Side-chain preferences of a minibinder against the GAF domain of YpdA

The target is the GAF domain of the Escherichia coli sensor histidine kinase YpdA.

Target sequence: VNSESLRKVCEIIRDDIHADAVAITNTDHVLAYVGVGEHNYQNGDDFISPTTRQAMNYGKIIIKNNDEAHRTPEIHSMLVIPLWEKGVVTGTLKIYYCHAHQITSSLQEMAVGLSQIIST

Starting binder sequence: GKKKMVLQKKSDKHVNVFIYIDGKKSVLAVHPKQLRAAVSIVNLLGGIKLSGEQAKVFDEIMNS

Computed backbone of the complex, before any changes:
């Protein structure tokens, strides 16, 4: 799997759930980032944020629906979903929106489905 | 390796995507709304395309 394939996966996900940005990470680095804030990733900022580390450490979905402390100031909603392989978290799927409170339970369900597809 | 993807509709809310790699089987449970995305992602990450026969099954599921 190469970075171009992962970027294409992010684009498919972004289109499916109408997100403003999508990212896929491993445990240490952002592997692909598309959409709003993409240029910040291309400037060498590929490290794992504290929120992302938290999702991985607890193995739990984290939702920030009115978070103004994002690296990309346009982003106001974020969903972080751990990616599991054989009972071990190996990375995350991250979904971003420019407006607060865009992350509903229906969106969570769809995003979890997409995360399971990636983990195959 | 030998790779193929087989689709099976279980209900209006559930499609199984069977992924065979060298005889080993994996199963992905997918809502029909996300089936096109699922097939595309499996193709991109696994290099697995639908056969002509399975493309017809895909179309039947998407039009039901």
């Amino acid at each position: 799997v190469n970075s171009e394939s992962l970027r294409k996966v992010c684009e498919i996900i972004r289109d499916d759930i109408h997100a403003d940005a999508v990212a896929i990470t491993n445990t240490d680095h952002v592997l692909a980032y598309v959409g709003v804030g993409e240029h910040n990733y291309q400037n060498g900022d590929d490290f794992i944020s504290p929120t992302t580390r938290q999702a991985m450490n607890y193995g739990k979905i984290i939702i920030k629906n009115n978070d103004e402390a994002h690296r990309t100031p346009e982003i106001h909603s974020m969903l972080v979903i751990p990616l599991w392989e054989k009972g071990v978290v190996t990375g995350t799927l991250k979904i971003y929106y420019c407006h607060a409170h865009q992350i509903t339970s229906s969106l969570q369900e769809m995003a979890v489905g997409l995360s399971q597809i990636i983990s195959t | 390796g030998k790779k193929k993807m087989v689709l099976q509709k279980k209900s209006d809310k559930h499609v199984n995507v069977f992924i065979y790699i060298d005889g080993k089987k994996s199963v992905l449970a997918v809502h029909p709304k996300q089936l096109r995305a699922a097939v595309s992602i499996v193709n991109l990450l696994g290099g697995i395309k639908l056969s002509g026969e399975q493309a017809k099954v895909f179309d039947e599921i998407m039009n039901s």

All structures and mutational effects described here come from computation, not experiment.

The first round tests I41T. Binder Ile41, in the first helix, rests against target Val9, Ile12 and Ile117. The variant's predicted binding is far weaker than that of the parent, the best design so far, which is retained. No reliable pose emerges; threonine is probably too small and polar for this hydrophobic patch.

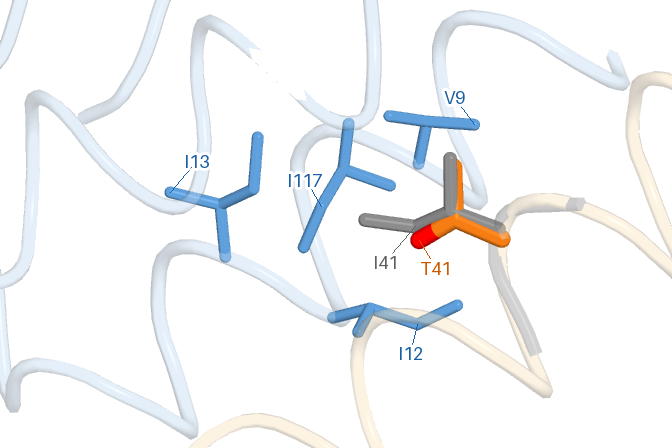
I41T laid onto the parent's pose, with the old side chain in gray, the new in orange, and target Val9, Ile12, Ile13 and Ile117 in blue. Dashes in these pictures mark polar contacts in a single prediction; the text follows the consensus of the predictions, so the two can differ.

L28Y changes a leucine in the binder's third strand that touches target Ile117. Predicted affinity improves, and the variant becomes the parent. Tyr28 reaches target Gln116 and Thr120 as well as Ile117, while binder Ile41 gains target Ile13 and binder Ala38 eases away from Ile117. The broader coverage may account for the gain.

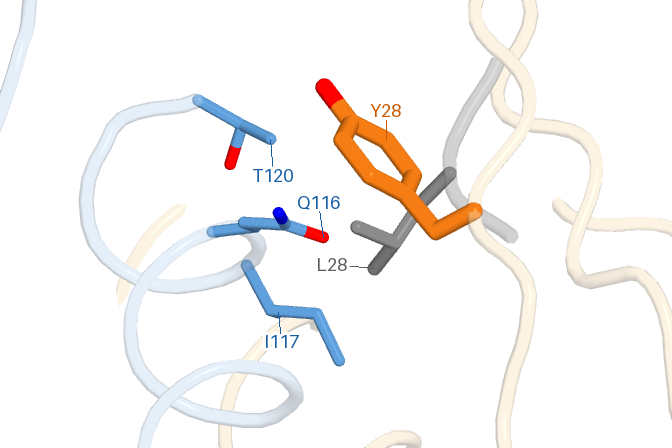
L28Y beside target Gln116, Ile117 and Thr120.

Q34K alters a binder loop glutamine that hydrogen-bonds to target Asp16 and the backbone of Met110, and also lies against Met110. With this mutation, the binder is expected to grip the target far less well, and the parent stands. The complex cannot be modelled with confidence, so contacts do not explain why lysine fares poorly near an acidic residue.

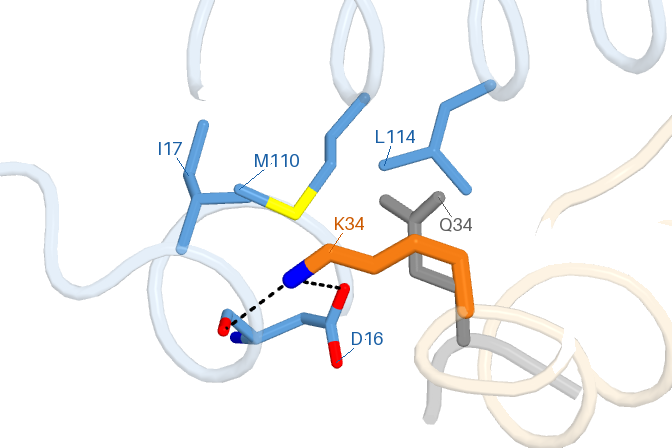
Q34K with target Asp16, Ile17, Met110 and Leu114.

Q34I replaces the same glutamine, the partner of target Asp16 and Met110. The variant is predicted to bind far less strongly than the parent and is set aside. Again the pose is uncertain. Isoleucine branches close to the backbone, which may be awkward in this loop.

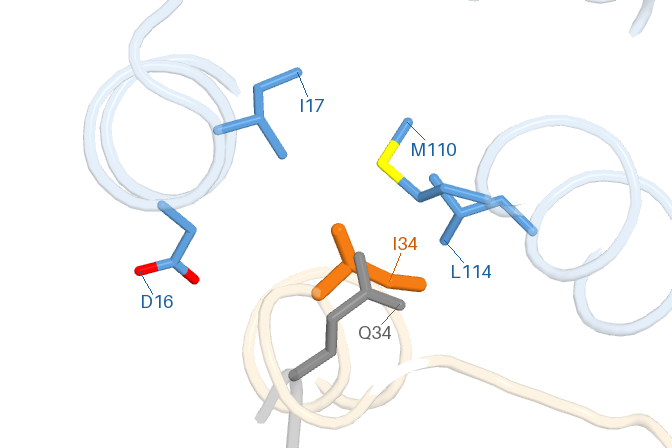
Q34I with target Asp16, Ile17, Met110 and Leu114.

A38D mutates an alanine in the binder's first helix that only grazes target Leu114 and Ile117. The model suggests that affinity falls far below the parent's, so alanine stays. No dependable pose is found, but burying a carboxylate against these hydrophobic residues would probably be costly.

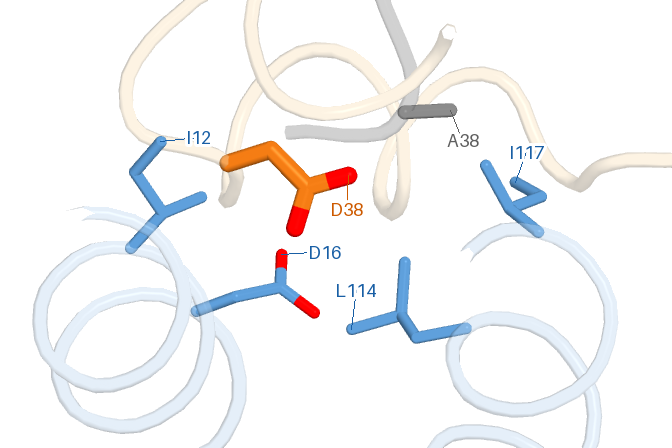
A38D laid onto the parent's pose, with target Ile12, Asp16, Leu114 and Ile117.

Q34F+I41T changes both the binder glutamine bonded to target Asp16 and Met110 and the isoleucine seated on target Val9, Ile12, Ile13 and Ile117. The variant shows greatly reduced predicted binding and is dropped. Phe34 meets target Ile17, Leu107, Met110, Ala111 and Leu114 without the former hydrogen bonds, while Thr41 touches only Ile117 and Ile118. Because I41T is very damaging alone, the phenylalanine's effect cannot be separated.

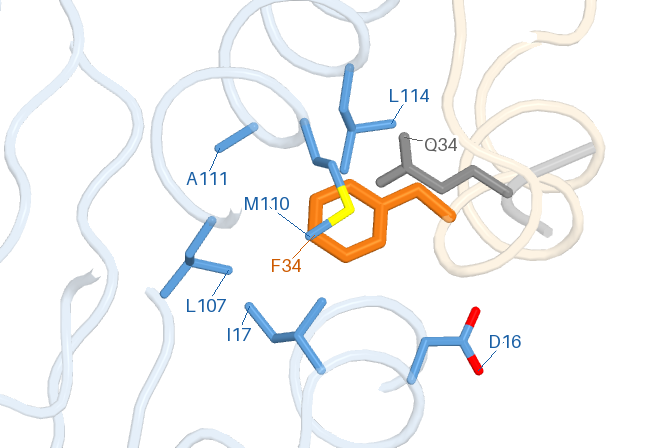
Q34F in the double mutant, with target Asp16, Ile17, Leu107, Met110, Ala111 and Leu114.

G46H adds a side chain at a position in the binder's first helix that has no persistent target contact. Binding is computed to be stronger than the parent's, and the mutation is carried forward. His46 lies against target Thr120 and hydrogen-bonds to it. That contact may help, as may simply replacing a flexible glycine in a helix.

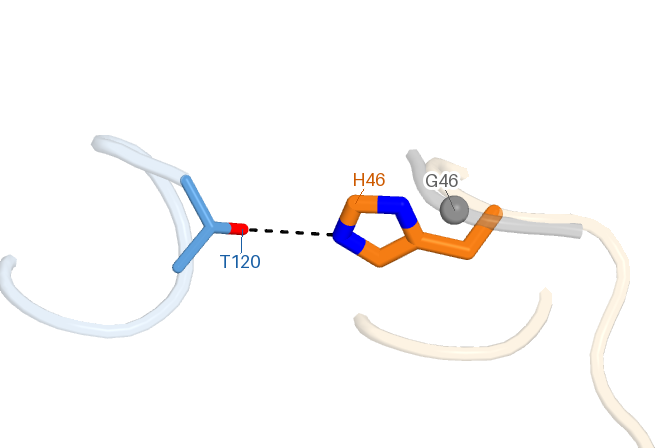
G46H beside target Thr120.

Q34S shortens the binder's loop glutamine, which in this parent hydrogen-bonds to target Asp16 and the Met110 backbone and touches Met110 and Leu114. Predicted affinity rises, making this the new parent. Ser34 keeps the Asp16 bond and the Leu114 contact, and binder His31, Ala37 and Ser40 now meet target Met110, Leu114 and Ile12, respectively, although His46 loosens against Thr120. A smaller residue seems to let its neighbours settle closer.

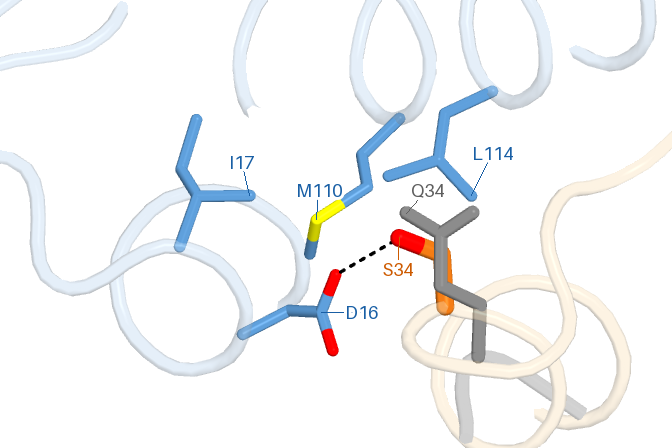
Q34S with target Asp16, Ile17, Met110 and Leu114.

H46S replaces the binder histidine, which by now only brushes target Thr120. With serine, the binder is expected to hold the target about equally well, and the parent keeps His46. Ser46 makes no lasting contact, suggesting that the earlier gain owes more to losing glycine than to histidine itself.

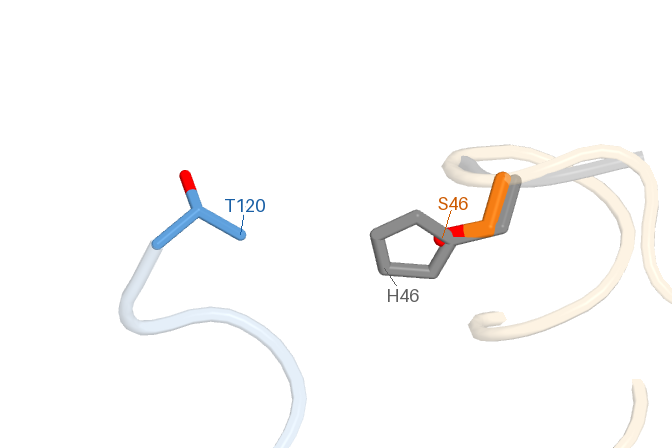
H46S beside target Thr120.

S34K exchanges the binder serine that bonds to target Asp16 and touches Leu114. The variant is predicted to bind far more weakly than the parent and is not kept. Lys34 forms a salt bridge with Asp16, bonds to its backbone and touches Met110, but binder Lys33, Ala37 and Ser40 each lose a contact. The charge pair apparently cannot repay the disturbance caused by a long side chain.

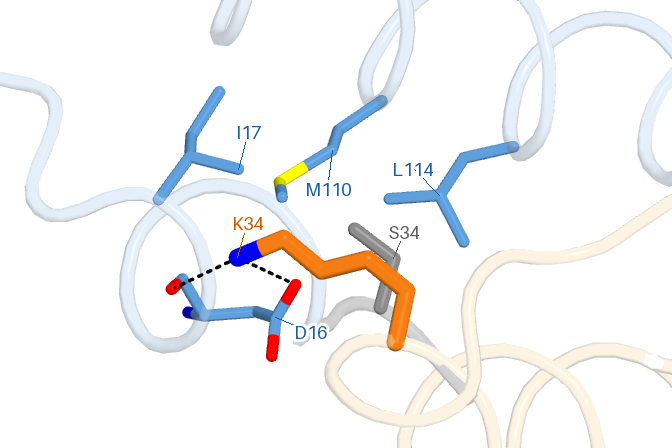
S34K with target Asp16, Ile17, Met110 and Leu114.

S34W puts an aromatic residue in place of the same serine, next to target Asp16 and Leu114. The model suggests lower affinity than before, and serine remains. Trp34 covers target Met110, Gly113 and Leu114, but the Asp16 bond disappears, and binder His31 and Ala37 part from Met110 and Leu114. Its own packing may partly offset the cost of its bulk.

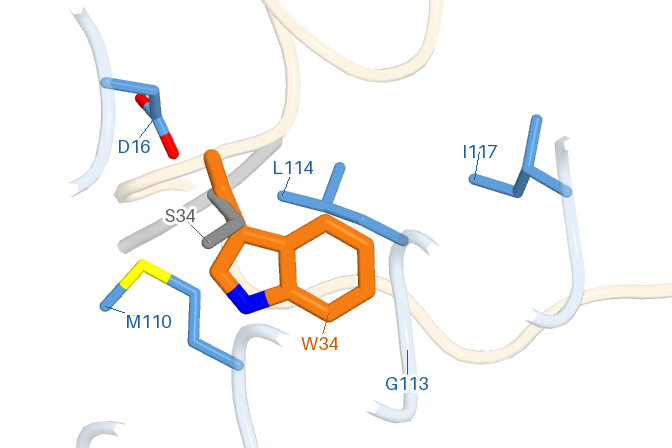
S34W with target Asp16, Met110, Gly113, Leu114 and Ile117.

S34A removes the hydroxyl from binder Ser34, the hydrogen-bond partner of target Asp16. The variant shows essentially unchanged predicted binding, leaving the parent in place. Ala34 touches target Met110 and Leu114 without bonding to Asp16, so small size appears to matter more here than the hydrogen bond.

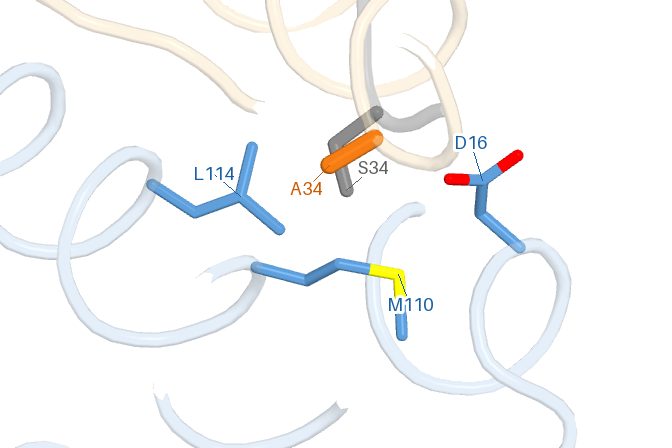
S34A with target Asp16, Met110 and Leu114.

A38Y enlarges binder Ala38, which lightly contacts target Leu114 and Ile117. Modelled binding is far weaker than that of the parent, which is retained. Tyr38 lies on target Gly113, Leu114 and Ile117, but binder Tyr28, His31 and Ala37 all lose contacts. The ring probably props the two surfaces apart.

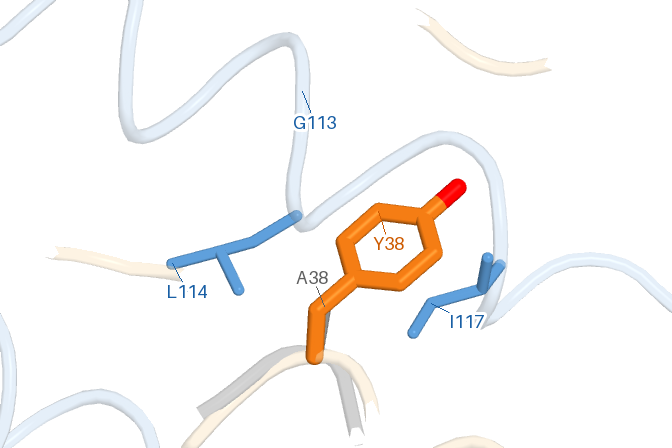
A38Y against target Gly113, Leu114 and Ile117.

The next round tests I41Y, at the binder isoleucine nestled among target Val9, Ile12, Ile13 and Ile117. Predicted affinity is sharply reduced, and isoleucine stays. The variant has no well-defined pose. Taken with I41T, this suggests a site that needs both hydrophobic character and a moderate size.

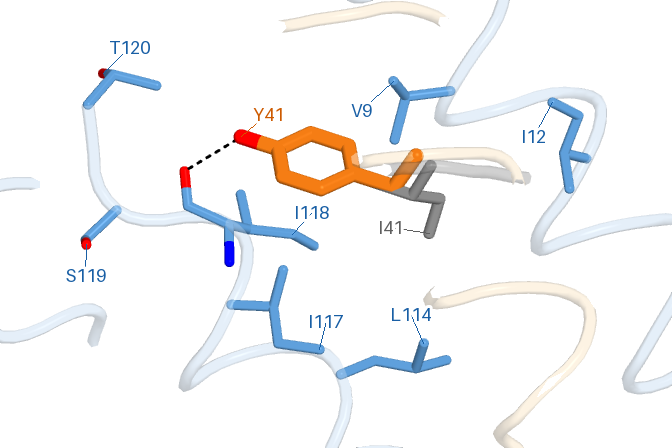
I41Y with target Val9, Ile12, Leu114, Ile117, Ile118, Ser119 and Thr120.

Y28V+L44V shrinks binder Tyr28, which now touches target Gln116 and Ile117, and binder Leu44, a helix residue against target Lys8 and Val9. With both mutations, the binder is predicted to grip better and becomes the parent. The valines preserve those contacts, and Val44 adds target Ser5. Binder Val17, Ile19 and Val30 gain target Ile117, Thr120 and Gly113, respectively, perhaps because the strands can approach more closely. Neither mutation is tested alone, so the credit belongs to the pair.

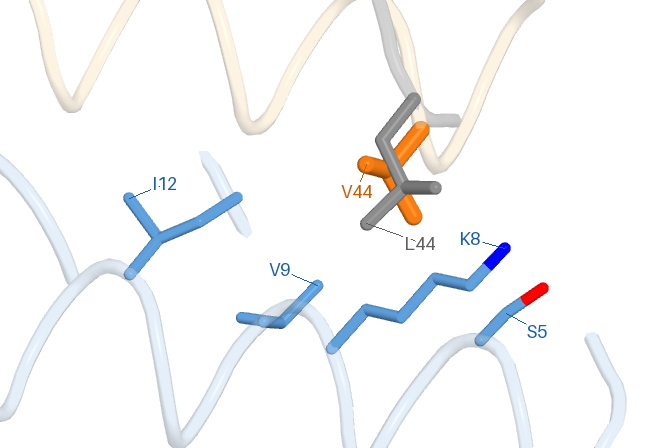
L44V in the double mutant, with target Ser5, Lys8, Val9 and Ile12.

A37V changes a binder helix alanine that sits against target Asp16. The variant is computed to bind far less strongly than the parent and is discarded. Val37 reaches target Ile12 and Leu114 as well as Asp16, but binder Ser34 loses both its Asp16 bond and its Leu114 contact, and His31 leaves Met110. The added bulk likely displaces the adjoining loop.

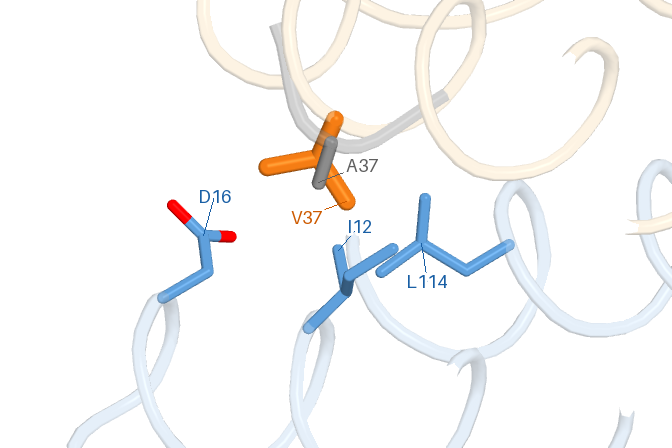
A37V with target Ile12, Asp16 and Leu114.

K33R swaps a binder loop lysine that leans on target Met110. The model leaves affinity about where it was, and lysine is kept. Arg33 only skims target Asp16, Ser106 and Met110, consistent with a peripheral position that accepts either long, basic residue.

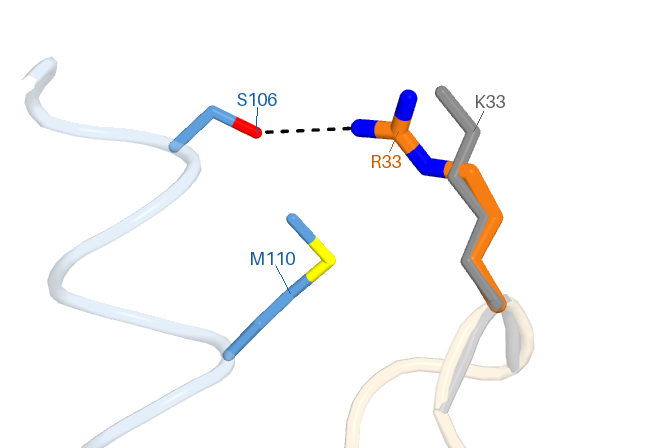
K33R near target Ser106 and Met110.

A37I returns to the binder alanine facing target Asp16. This variant shows much reduced predicted binding and is not adopted. Ile37 touches target Ile12 and Asp16, while binder Val17, Val30 and His31 lose contacts and binder Lys24 comes near the like-charged target Lys86. As with valine, a branched side chain seems to shift the binder from its close fit.

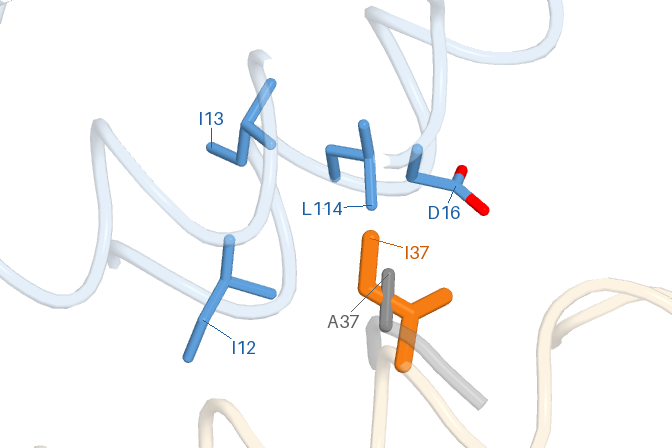
A37I with target Ile12, Ile13, Asp16 and Leu114.

The best design overall carries L28V+Q34S+L44V+G46H relative to the start. It is predicted to bind far more strongly, and its interface is modelled with confidence.

Best binder sequence: GKKKMVLQKKSDKHVNVFIYIDGKKSVVAVHPKSLRAAVSIVNVLHGIKLSGEQAKVFDEIMNS

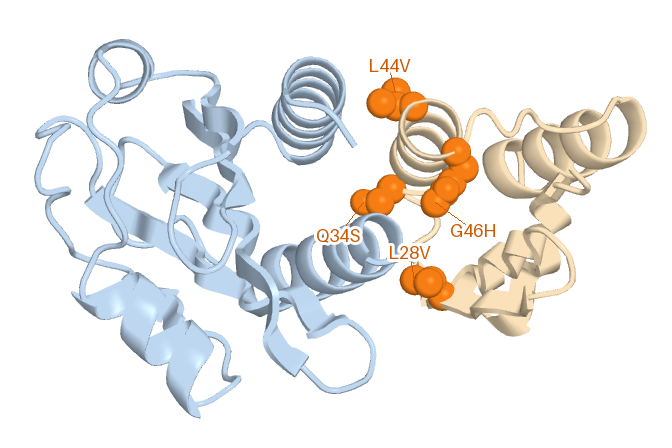
The whole final complex, with the target in pale blue, the binder in pale orange and side chains that differ from the start as orange spheres.

The predictions favor a binder that lies close against the target's largely hydrophobic helices. Binder position 41 calls for a medium-sized aliphatic residue, here isoleucine, against target Val9, Ile12, Ile13 and Ile117, with binder Val44 and Leu45 extending the patch. On the strand side, binder Val17, Ile19, Val28 and Val30 cover target Gly113, Gln116, Ile117 and Thr120, and the valines at 28 and 44 are favored as a pair. Where the fit appears tightest, small residues are preferred: serine or alanine at binder position 34, and alanine at 37 and 38. At 46, histidine is favored over glycine, and serine does about as well.

The predictions disfavor threonine or tyrosine at 41, aspartate or tyrosine at 38, valine or isoleucine at 37, and lysine, isoleucine or tryptophan at 34. On this surface, a larger side chain that gains contacts of its own, even a salt bridge, often lowers predicted affinity when its neighbours lose theirs.